The surface covered by this nanobody on its target, a PadR family transcriptional regulator from Candidatus Saccharibacteria, was mostly helical. It took in one face of a long helix, the strand and loop leading into it, and the end of a second helix. All structures and outcomes described here were computed, and none came from a binding measurement.

Target sequence: MELNSQLLKGVLDGGILLAISARGELYGYELCSALATYGFDTVRSGSIYPALLRLERDGHIDSVLRSSPVGPDRKYYRITEKGIEYMQQFIEFWESMNQSINQLIREVQ

Starting nanobody: EVQLVESGGGLVQAGGSLRLSCAASGFTVSDYAMYWYRQAPGKEREWVAAIFIDGSTLYADSVKGRFTISRDNSKNTVYLQMNSLKPEDTAVYYCNVIGYTSGGNPRSYWGQGTQVTVSS

In silico complex, binder last:
């Protein structure tokens, strides 16, 4: 497993919540496309659906089936109150971790 | 530069109403999800309401049916209409947006907050 793939898996749940919360709701193909814009394309097909199942099981997102004019029904995902709280904790932790890592990098120079 | 300035807080009796405003600059409010949070003395900050890019809204259970989030794109401003206020709504209210740094990292931006005090 490439280093980039391992790092991306470590933050995938936060990335999914950010993408969904920006729009209000997204169906699965929109989510995959949005995440690819942020560099999640290397883990996209193998990792996204298990992460969605986990996030839904844990109560961070909900889903609903809606009709599609051109195919099977689409599963739309929406962030929950619990998911918003988790997403904000993720952002705060990320900001703190980023500052810590940058400080360590400067000390190695 | 992203800035958020909350206003409209004050002292109000229980059962009363207030409308909070969040004037935004450095970005267009309709391009981002916007959030209200609050923090009571001695408690952790808690989420209150969200308005998403598509215009849909979501509310914490504790305020559902009493609070309404909205936006006015011509004024680049987000509002929180608070009705049927209770003493437990007493808190500093913060406007929030999630933006991205030049390196692409997510960052929360917060206003300075506006105090809401609900007396019994």
């Amino acid at each position: 497993m490439e280093l980039n793939s391992q790092l991306l898996k470590g933050v995938l749940d936060g990335g999914i919540l950010l993408a969904i919360s920006a729009r209000g709701e997204l169906y699965g193909y929109e989510l995959c496309s949005a995440l690819a814009t942020y560099g999640f394309d290397t883990v996209r097909s193998g990792s996204i659906y298990p992460a969605l199942l986990r996030l839904e099981r844990d109560g961070h997102i909900d889903s609903v089936l809606r009709s599609s004019p051109v195919g099977p029904d689409r599963k739309y995902y929406r962030i929950t109150e619990k998911g918003i709280e988790y997403m904000q904790q993720f952002i705060e932790f990320w900001e703190s971790m980023n500052q810590s890592i940058n400080q360590l990098i400067r000390e190695v120079q | 530069e992203v800035q958020l300035v909350e206003s409209g807080g004050g002292l109000v009796q229980a059962g009363g109403s207030l409308r909070l405003s969040c004037a935004a600059s450095g970005f267009t409010v309709s391009d981002y999800a916007m959030y209200w949070y609050r923090q009571a003395p001695g408690k952790e900050r808690e989420w209150v309401a969200a308005i998403f890019i598509d215009g849909s809204t979501l509310y914490a259970d504790s305020v559902k049916g009493r609070f309404t989030i909205s936006r006015d794109n011509s004024k680049n401003t987000v509002y929180l209409q608070m009705n049927s206020l209770k003493p437990e709504d007493t808190a500093v209210y913060y406007c929030n947006v999630i933006g991205y740094t030049s390196g692409g990292n997510p960052r929360s931006y917060w206003g300075q907050g506006t105090q809401v005090t609900v007396s019994s």

Residues are numbered sequentially along each chain, without an antibody scheme. In the starting model, CDR2 lay against the target's helix end at Ser21 to Gly24 and the nearby Ile79 and Thr80. CDR1 met target Ala22 and Ile84, the framework covered Glu81, Ile84 and Gln88, and CDR3 reached Leu18 and the long helix from Met87 to Glu95. Each design was made from the best so far, called the template.

## Design 1: position 59

The first mutation was Tyr59 to Phe, at a CDR2 residue that only grazed target Glu81. The design performed on a par with the template in silico and was not kept. Phe59 made no lasting contact, suggesting that the hydroxyl had contributed little.

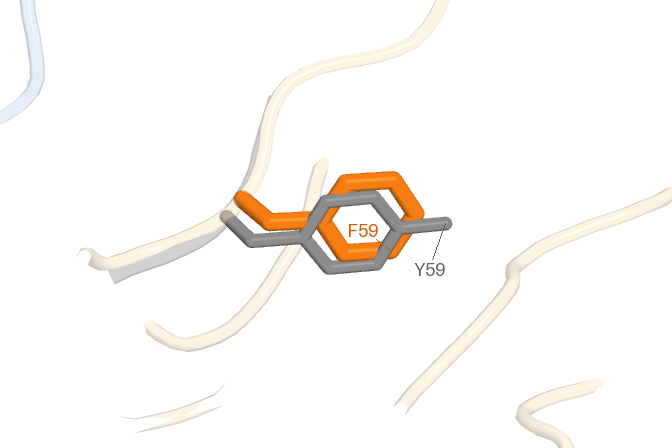
Tyr59 to Phe, with the old side chain gray and the new one orange; target residues, blue in the close-ups, are too distant to appear here. In every panel, a dashed line is a polar contact in that particular model; the description keeps to bonds found in a majority of the models.

## Design 2: position 108

Ser108 to His changed a CDR3 residue that hydrogen-bonded to target Gln88 and, through its backbone, to Glu95. This design underperformed the template in silico. No reliable binding arrangement emerged, although one possibility is that the imidazole ring was too large for the space serine had occupied.

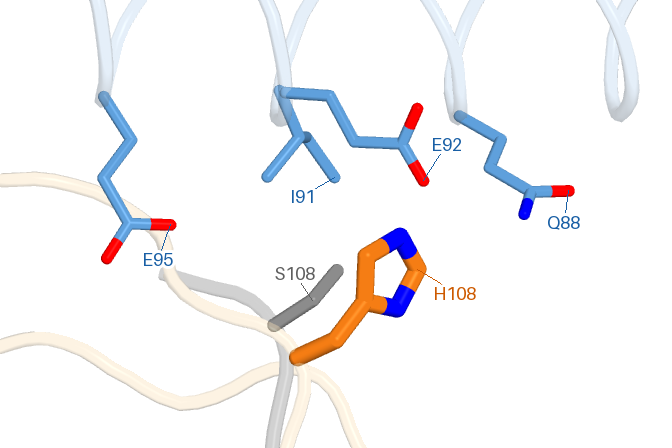
Ser108 to His beside target Gln88, Ile91, Glu92 and Glu95.

## Design 3: position 33

In CDR1, Ala33 to Glu replaced a methyl group resting on target Ala22. The result underperformed by a wide margin in silico, and the nanobody could not be placed with confidence. A long, charged side chain probably fitted poorly where two alanines had met.

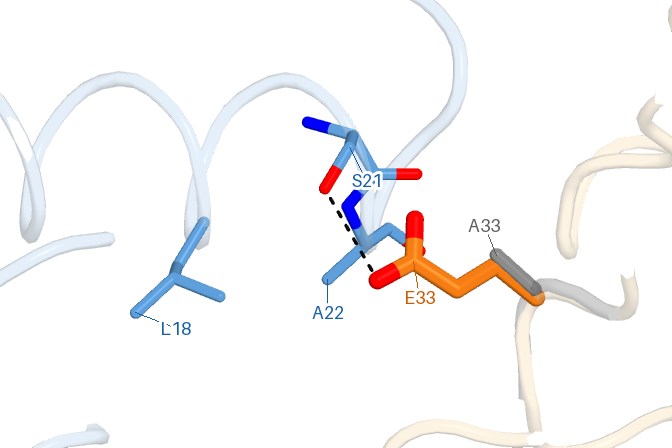
Ala33 to Glu near target Leu18, Ser21 and Ala22.

## Design 4: position 100

Tyr100 to Phe removed the hydroxyl from a CDR3 residue that brushed target Leu18. Performance in silico was essentially unchanged, and the template stayed. Phe100 had no persistent contact, consistent with a position at the edge of the interface.

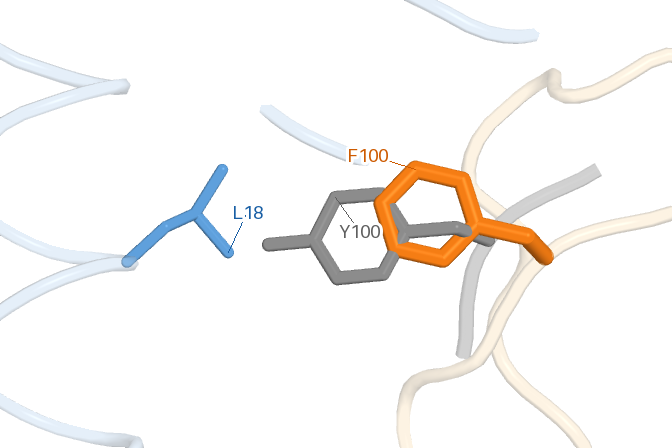
Tyr100 to Phe with target Leu18.

## Design 5: positions 33, 96 and 108

This design combined Ala33 to Ser, Asn96 to Ser and Ser108 to Leu. On the target, the alanine had rested on Ala22, the asparagine had grazed Gln88, and the serine had hydrogen-bonded to Gln88 and Glu95. The combination underperformed in silico.

Ser33 gained hydrogen bonds to the target backbone at Ser21 and Ala22, while Ser96 made no stable contact. Leu108 lay against target Gln88 but formed neither of serine's bonds. That loss may have outweighed the gain, though the three effects could not be separated.

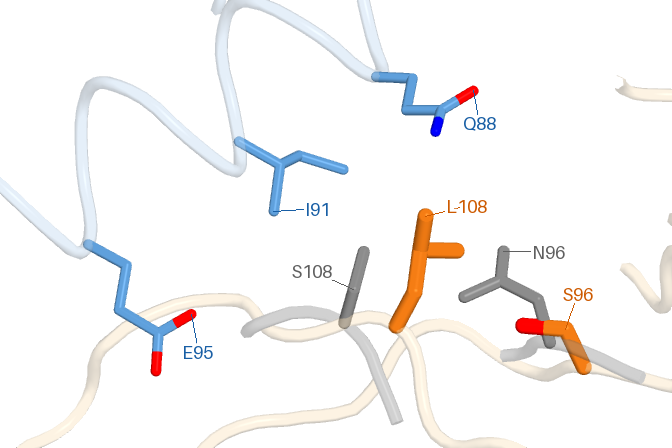
Ser108 to Leu and Asn96 to Ser with target Gln88, Ile91 and Glu95.

## Design 6: positions 58, 99 and 107

Next came Leu58 to Met, Gly99 to Leu and Arg107 to Leu. Leu58 had touched target Thr80, Gly99 had no regular partner, and Arg107 had formed a salt bridge with target Glu95. In silico the design roughly matched the template, which was retained.

Met58 spread across target Ile79, Thr80, Glu81 and Ile84, Leu99 found no partner, and Leu107 lay against target Glu95 without the charge pairing. The mutations may each have been neutral, or their effects may have cancelled.

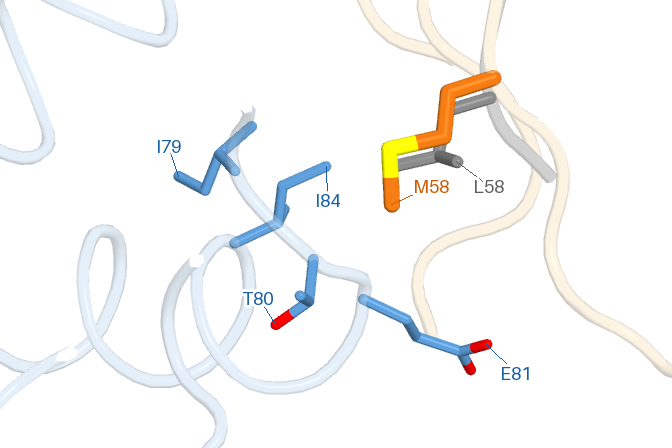
Leu58 to Met with target Ile79, Thr80, Glu81 and Ile84.

## Design 7: positions 58, 96 and 100

Leu58 to Ile, Asn96 to Pro and Tyr100 to Phe altered the contact with target Thr80 and glancing ones with Gln88 and Leu18. The design underperformed in silico and gave no dependable model of the complex. Since Phe100 alone had been neutral, likelier causes were proline distorting the base of CDR3 or the branched isoleucine fitting poorly.

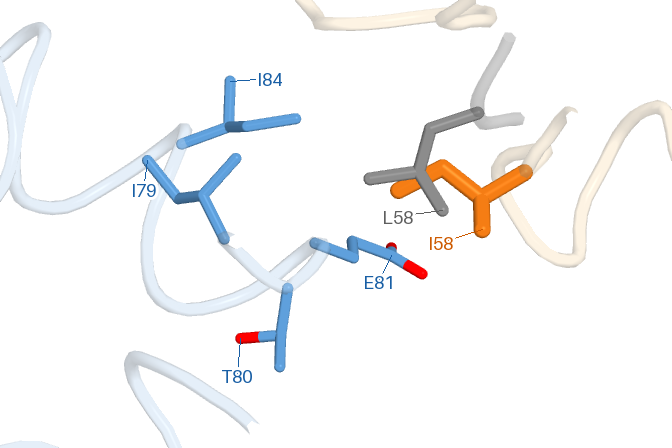
Leu58 to Ile near target Ile79, Thr80, Glu81 and Ile84.

## Design 8: positions 32, 54 and 106

Each CDR received one mutation: Tyr32 to Asn, Asp54 to Gly and Pro106 to Ala. Tyr32 had no consistent contact, Asp54 skimmed target Arg23, Gly24 and Glu25, and Pro106 sat against target Leu18 and Trp94. This design greatly outperformed the template in silico and replaced it, carrying all three mutations forward.

The new contacts did not explain the gain. Asn32 remained unengaged, Gly54 grazed target Arg23, and Ala106 only brushed target Ile91 and Glu95. Removing a negative charge near target Glu25, or freeing CDR3 from a rigid proline, may have helped, but no mutation was tested alone.

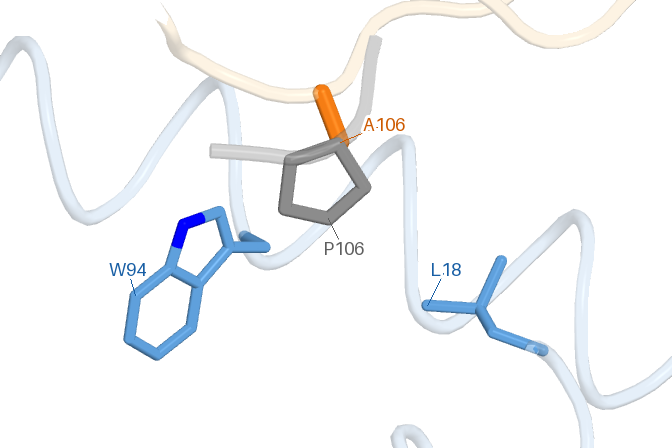
Pro106 to Ala with target Leu18 and Trp94.

## Design 9: position 107

Arg107 to Leu was now made alone, removing a side chain that both lay against target Glu95 and formed a salt bridge with it. The design outperformed the template in silico and took its place.

Leu107 contacted target Trp94 as well as Glu95, while a hydrogen bond from binder Asn105 to target Asn98 disappeared. Nonpolar contact with the indole ring was plausibly worth more than polar bonds for which water competes. Design 6 had included this mutation with neither that contact nor a gain, so the benefit probably depended on the surrounding sequence.

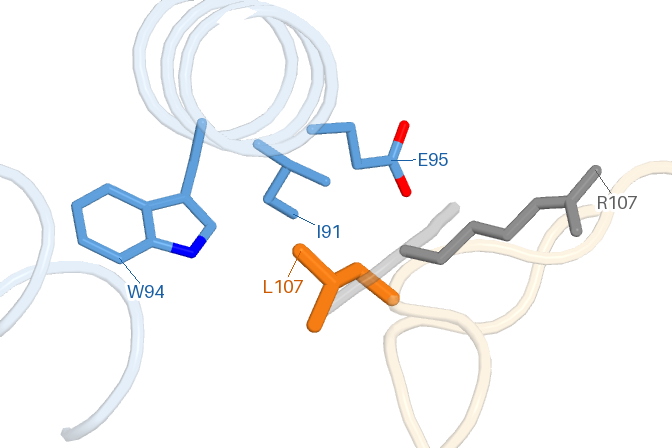
Arg107 to Leu beside target Ile91, Trp94 and Glu95.

## Design 10: positions 52, 58 and 107

Phe52 to Asp was joined by Leu58 to Met and the reversal Leu107 to Arg. On the target, the phenylalanine had covered Ser21 to Gly24 and Ile79, the first leucine Thr80, and the second Trp94 and Glu95. In silico the design underperformed severely.

Its contacts could not be assigned reliably. The reversal undid an earlier gain, and exchanging a broad aromatic ring for a small carboxylate probably cost much of the packing at the helix end.

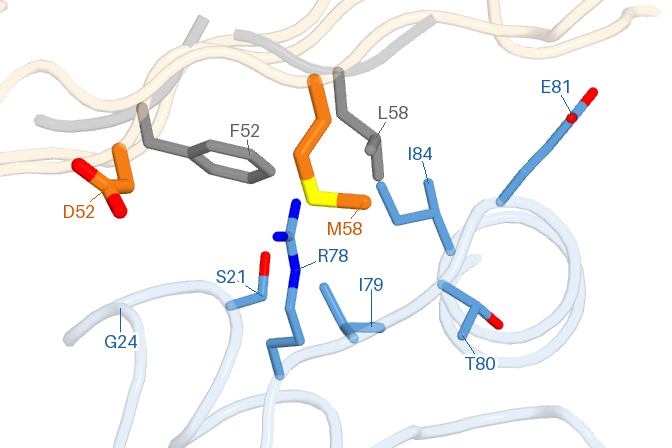
Phe52 to Asp and Leu58 to Met with target residues including Ser21, Gly24, Ile79 and Thr80.

## Design 11: positions 52, 54 and 108

The mutations were Phe52 to Tyr, Gly54 to Arg and Ser108 to Asn. Phe52 covered the target's helix end and Ile79, Gly54 grazed target Arg23, and Ser108 by now only skimmed target Gln88 and Ile91. The design heavily underperformed in silico, leaving no trustworthy arrangement to inspect. Crowding by the added hydroxyl, repulsion between binder Arg54 and target Arg23, and the larger residue at 108 were all possible causes.

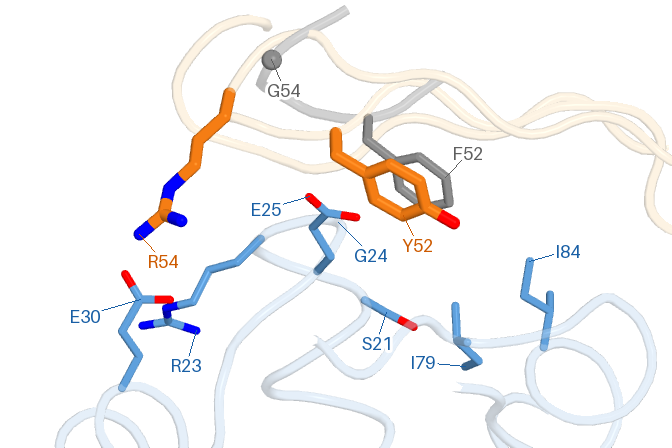
Phe52 to Tyr and Gly54 to Arg with target residues including Ser21, Arg23, Glu25 and Ile79.

## Design 12: positions 56, 59 and 108

Ser56 to Tyr, Tyr59 to Ser and Ser108 to Ala changed residues in light contact with, respectively, target Arg23, Glu81, and the pair Gln88 and Ile91. Together they underperformed the template by a large margin in silico.

Tyr56 reached target Gly24, Ser59 had no steady partner, and the backbone of Ala108 hydrogen-bonded to target Glu95. These contacts did not account for the decline. Because Phe had been tolerated at position 59, a ring there may have supported the nanobody's own structure.

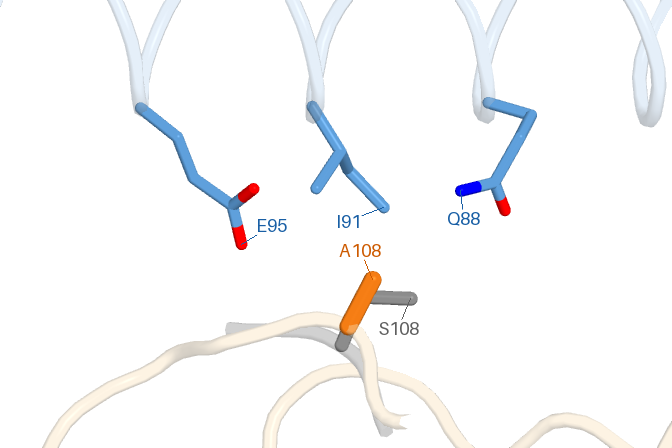
Ser108 to Ala with target Gln88, Ile91 and Glu95.

## Design 13: position 53

Ile53 to Trp enlarged a CDR2 residue that rested on target Ala22 and Arg23 and shared a backbone-to-backbone hydrogen bond with Ala22. This design strongly underperformed in silico.

Trp53 kept those contacts and added another hydrogen bond to the Ala22 backbone, but binder Trp110 lost its contact with target Gln88. The bulky ring may have shifted the nanobody, trading a local gain for a poorer fit elsewhere.

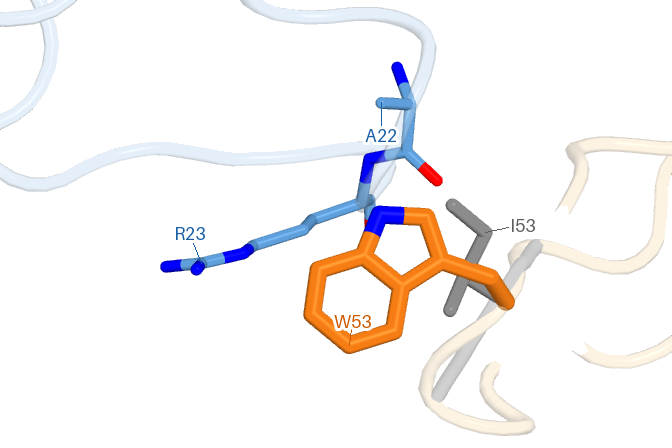
Ile53 to Trp beside target Ala22 and Arg23.

## Design 14: positions 52, 53 and 98

Three hydrophobic residues changed in Phe52 to Val, Ile53 to Tyr and Ile98 to Leu. The first two had covered the helix end around target Ala22, and the third had lain against target Met87 and Ile91. The design underperformed sharply in silico and could not be positioned with confidence. All three replacements could offer nonpolar surface, so size and shape probably mattered, though no single mutation could be blamed.

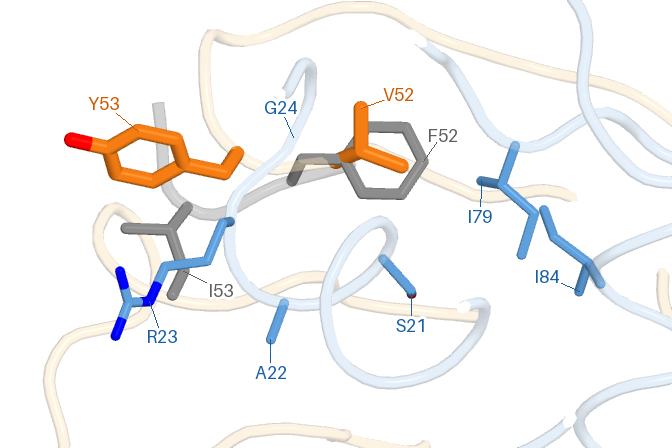
Phe52 to Val and Ile53 to Tyr with target Ser21 through Gly24, Ile79 and Ile84.

## Design 15: positions 35, 58 and 107

Tyr35 to Asn, Leu58 to Tyr and Leu107 to Thr replaced residues touching, in order, target Ile84, Thr80, and both Trp94 and Glu95. In silico this combination greatly underperformed the template. No reliable complex was predicted, but the smaller, polar Asn35 and Thr107 may have covered target Ile84 and Trp94 poorly, and Tyr58 may have been too bulky.

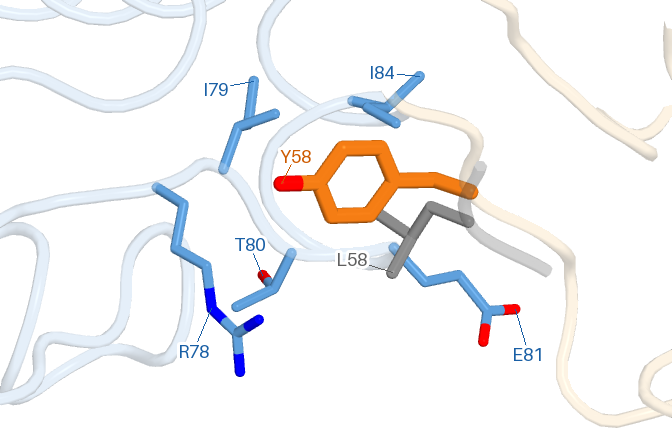
Leu58 to Tyr with target Arg78 through Glu81 and Ile84.

## Design 16: position 108

Ser108 to Thr added a methyl group to a residue lightly touching target Gln88 and Ile91. The design ran level with the template in silico and was not adopted. Thr108 settled against target Ile91, suggesting room for a small addition that preserved the hydroxyl.

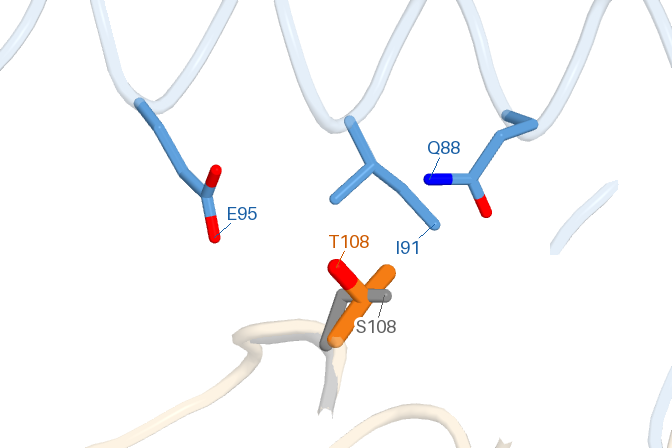
Ser108 to Thr near target Gln88, Ile91 and Glu95.

## The resulting nanobody

The best overall was design 9, which carried Tyr32 to Asn, Asp54 to Gly, Pro106 to Ala and Arg107 to Leu. It far outperformed the starting nanobody in silico, and its interface was predicted with moderate confidence.

Final nanobody: EVQLVESGGGLVQAGGSLRLSCAASGFTVSDNAMYWYRQAPGKEREWVAAIFIGGSTLYADSVKGRFTISRDNSKNTVYLQMNSLKPEDTAVYYCNVIGYTSGGNALSYWGQGTQVTVSS

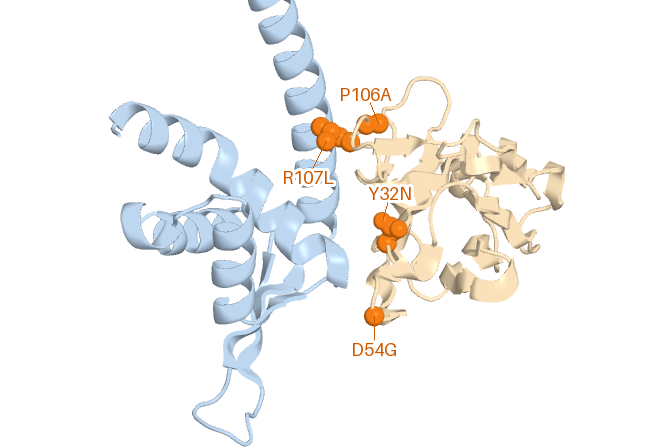
The final complex, with the target pale blue, the nanobody pale orange and the side chains that differ from the start as orange spheres.

The predictions favored a largely hydrophobic binding face of closely fitted side chains. In CDR2, that meant Phe52 over the target's helix end and Ile79, with the moderately sized Ile53 backbone-bonded to target Ala22. Along the long helix and its approach, the binder's aromatic Tyr35, Tyr37, Trp47 and Trp110 covered target Glu81, Ile84 and Gln88, while its aliphatic Leu58 and Ile98 met target Thr80, Met87 and Ile91, although none of these six was varied alone. Leucine was preferred at binder position 107, beside target Trp94, once Asn32, Gly54 and Ala106 had been adopted as a group.

Small residues suited the binder elsewhere: Ala at 33, and Ser or Thr at 108. The predictions argued directly against Glu33, Trp53 and His108 in the binder and, from combined mutations only, against replacing Phe52. Additional hydrogen bonds or contacts were not enough in themselves to improve predicted binding.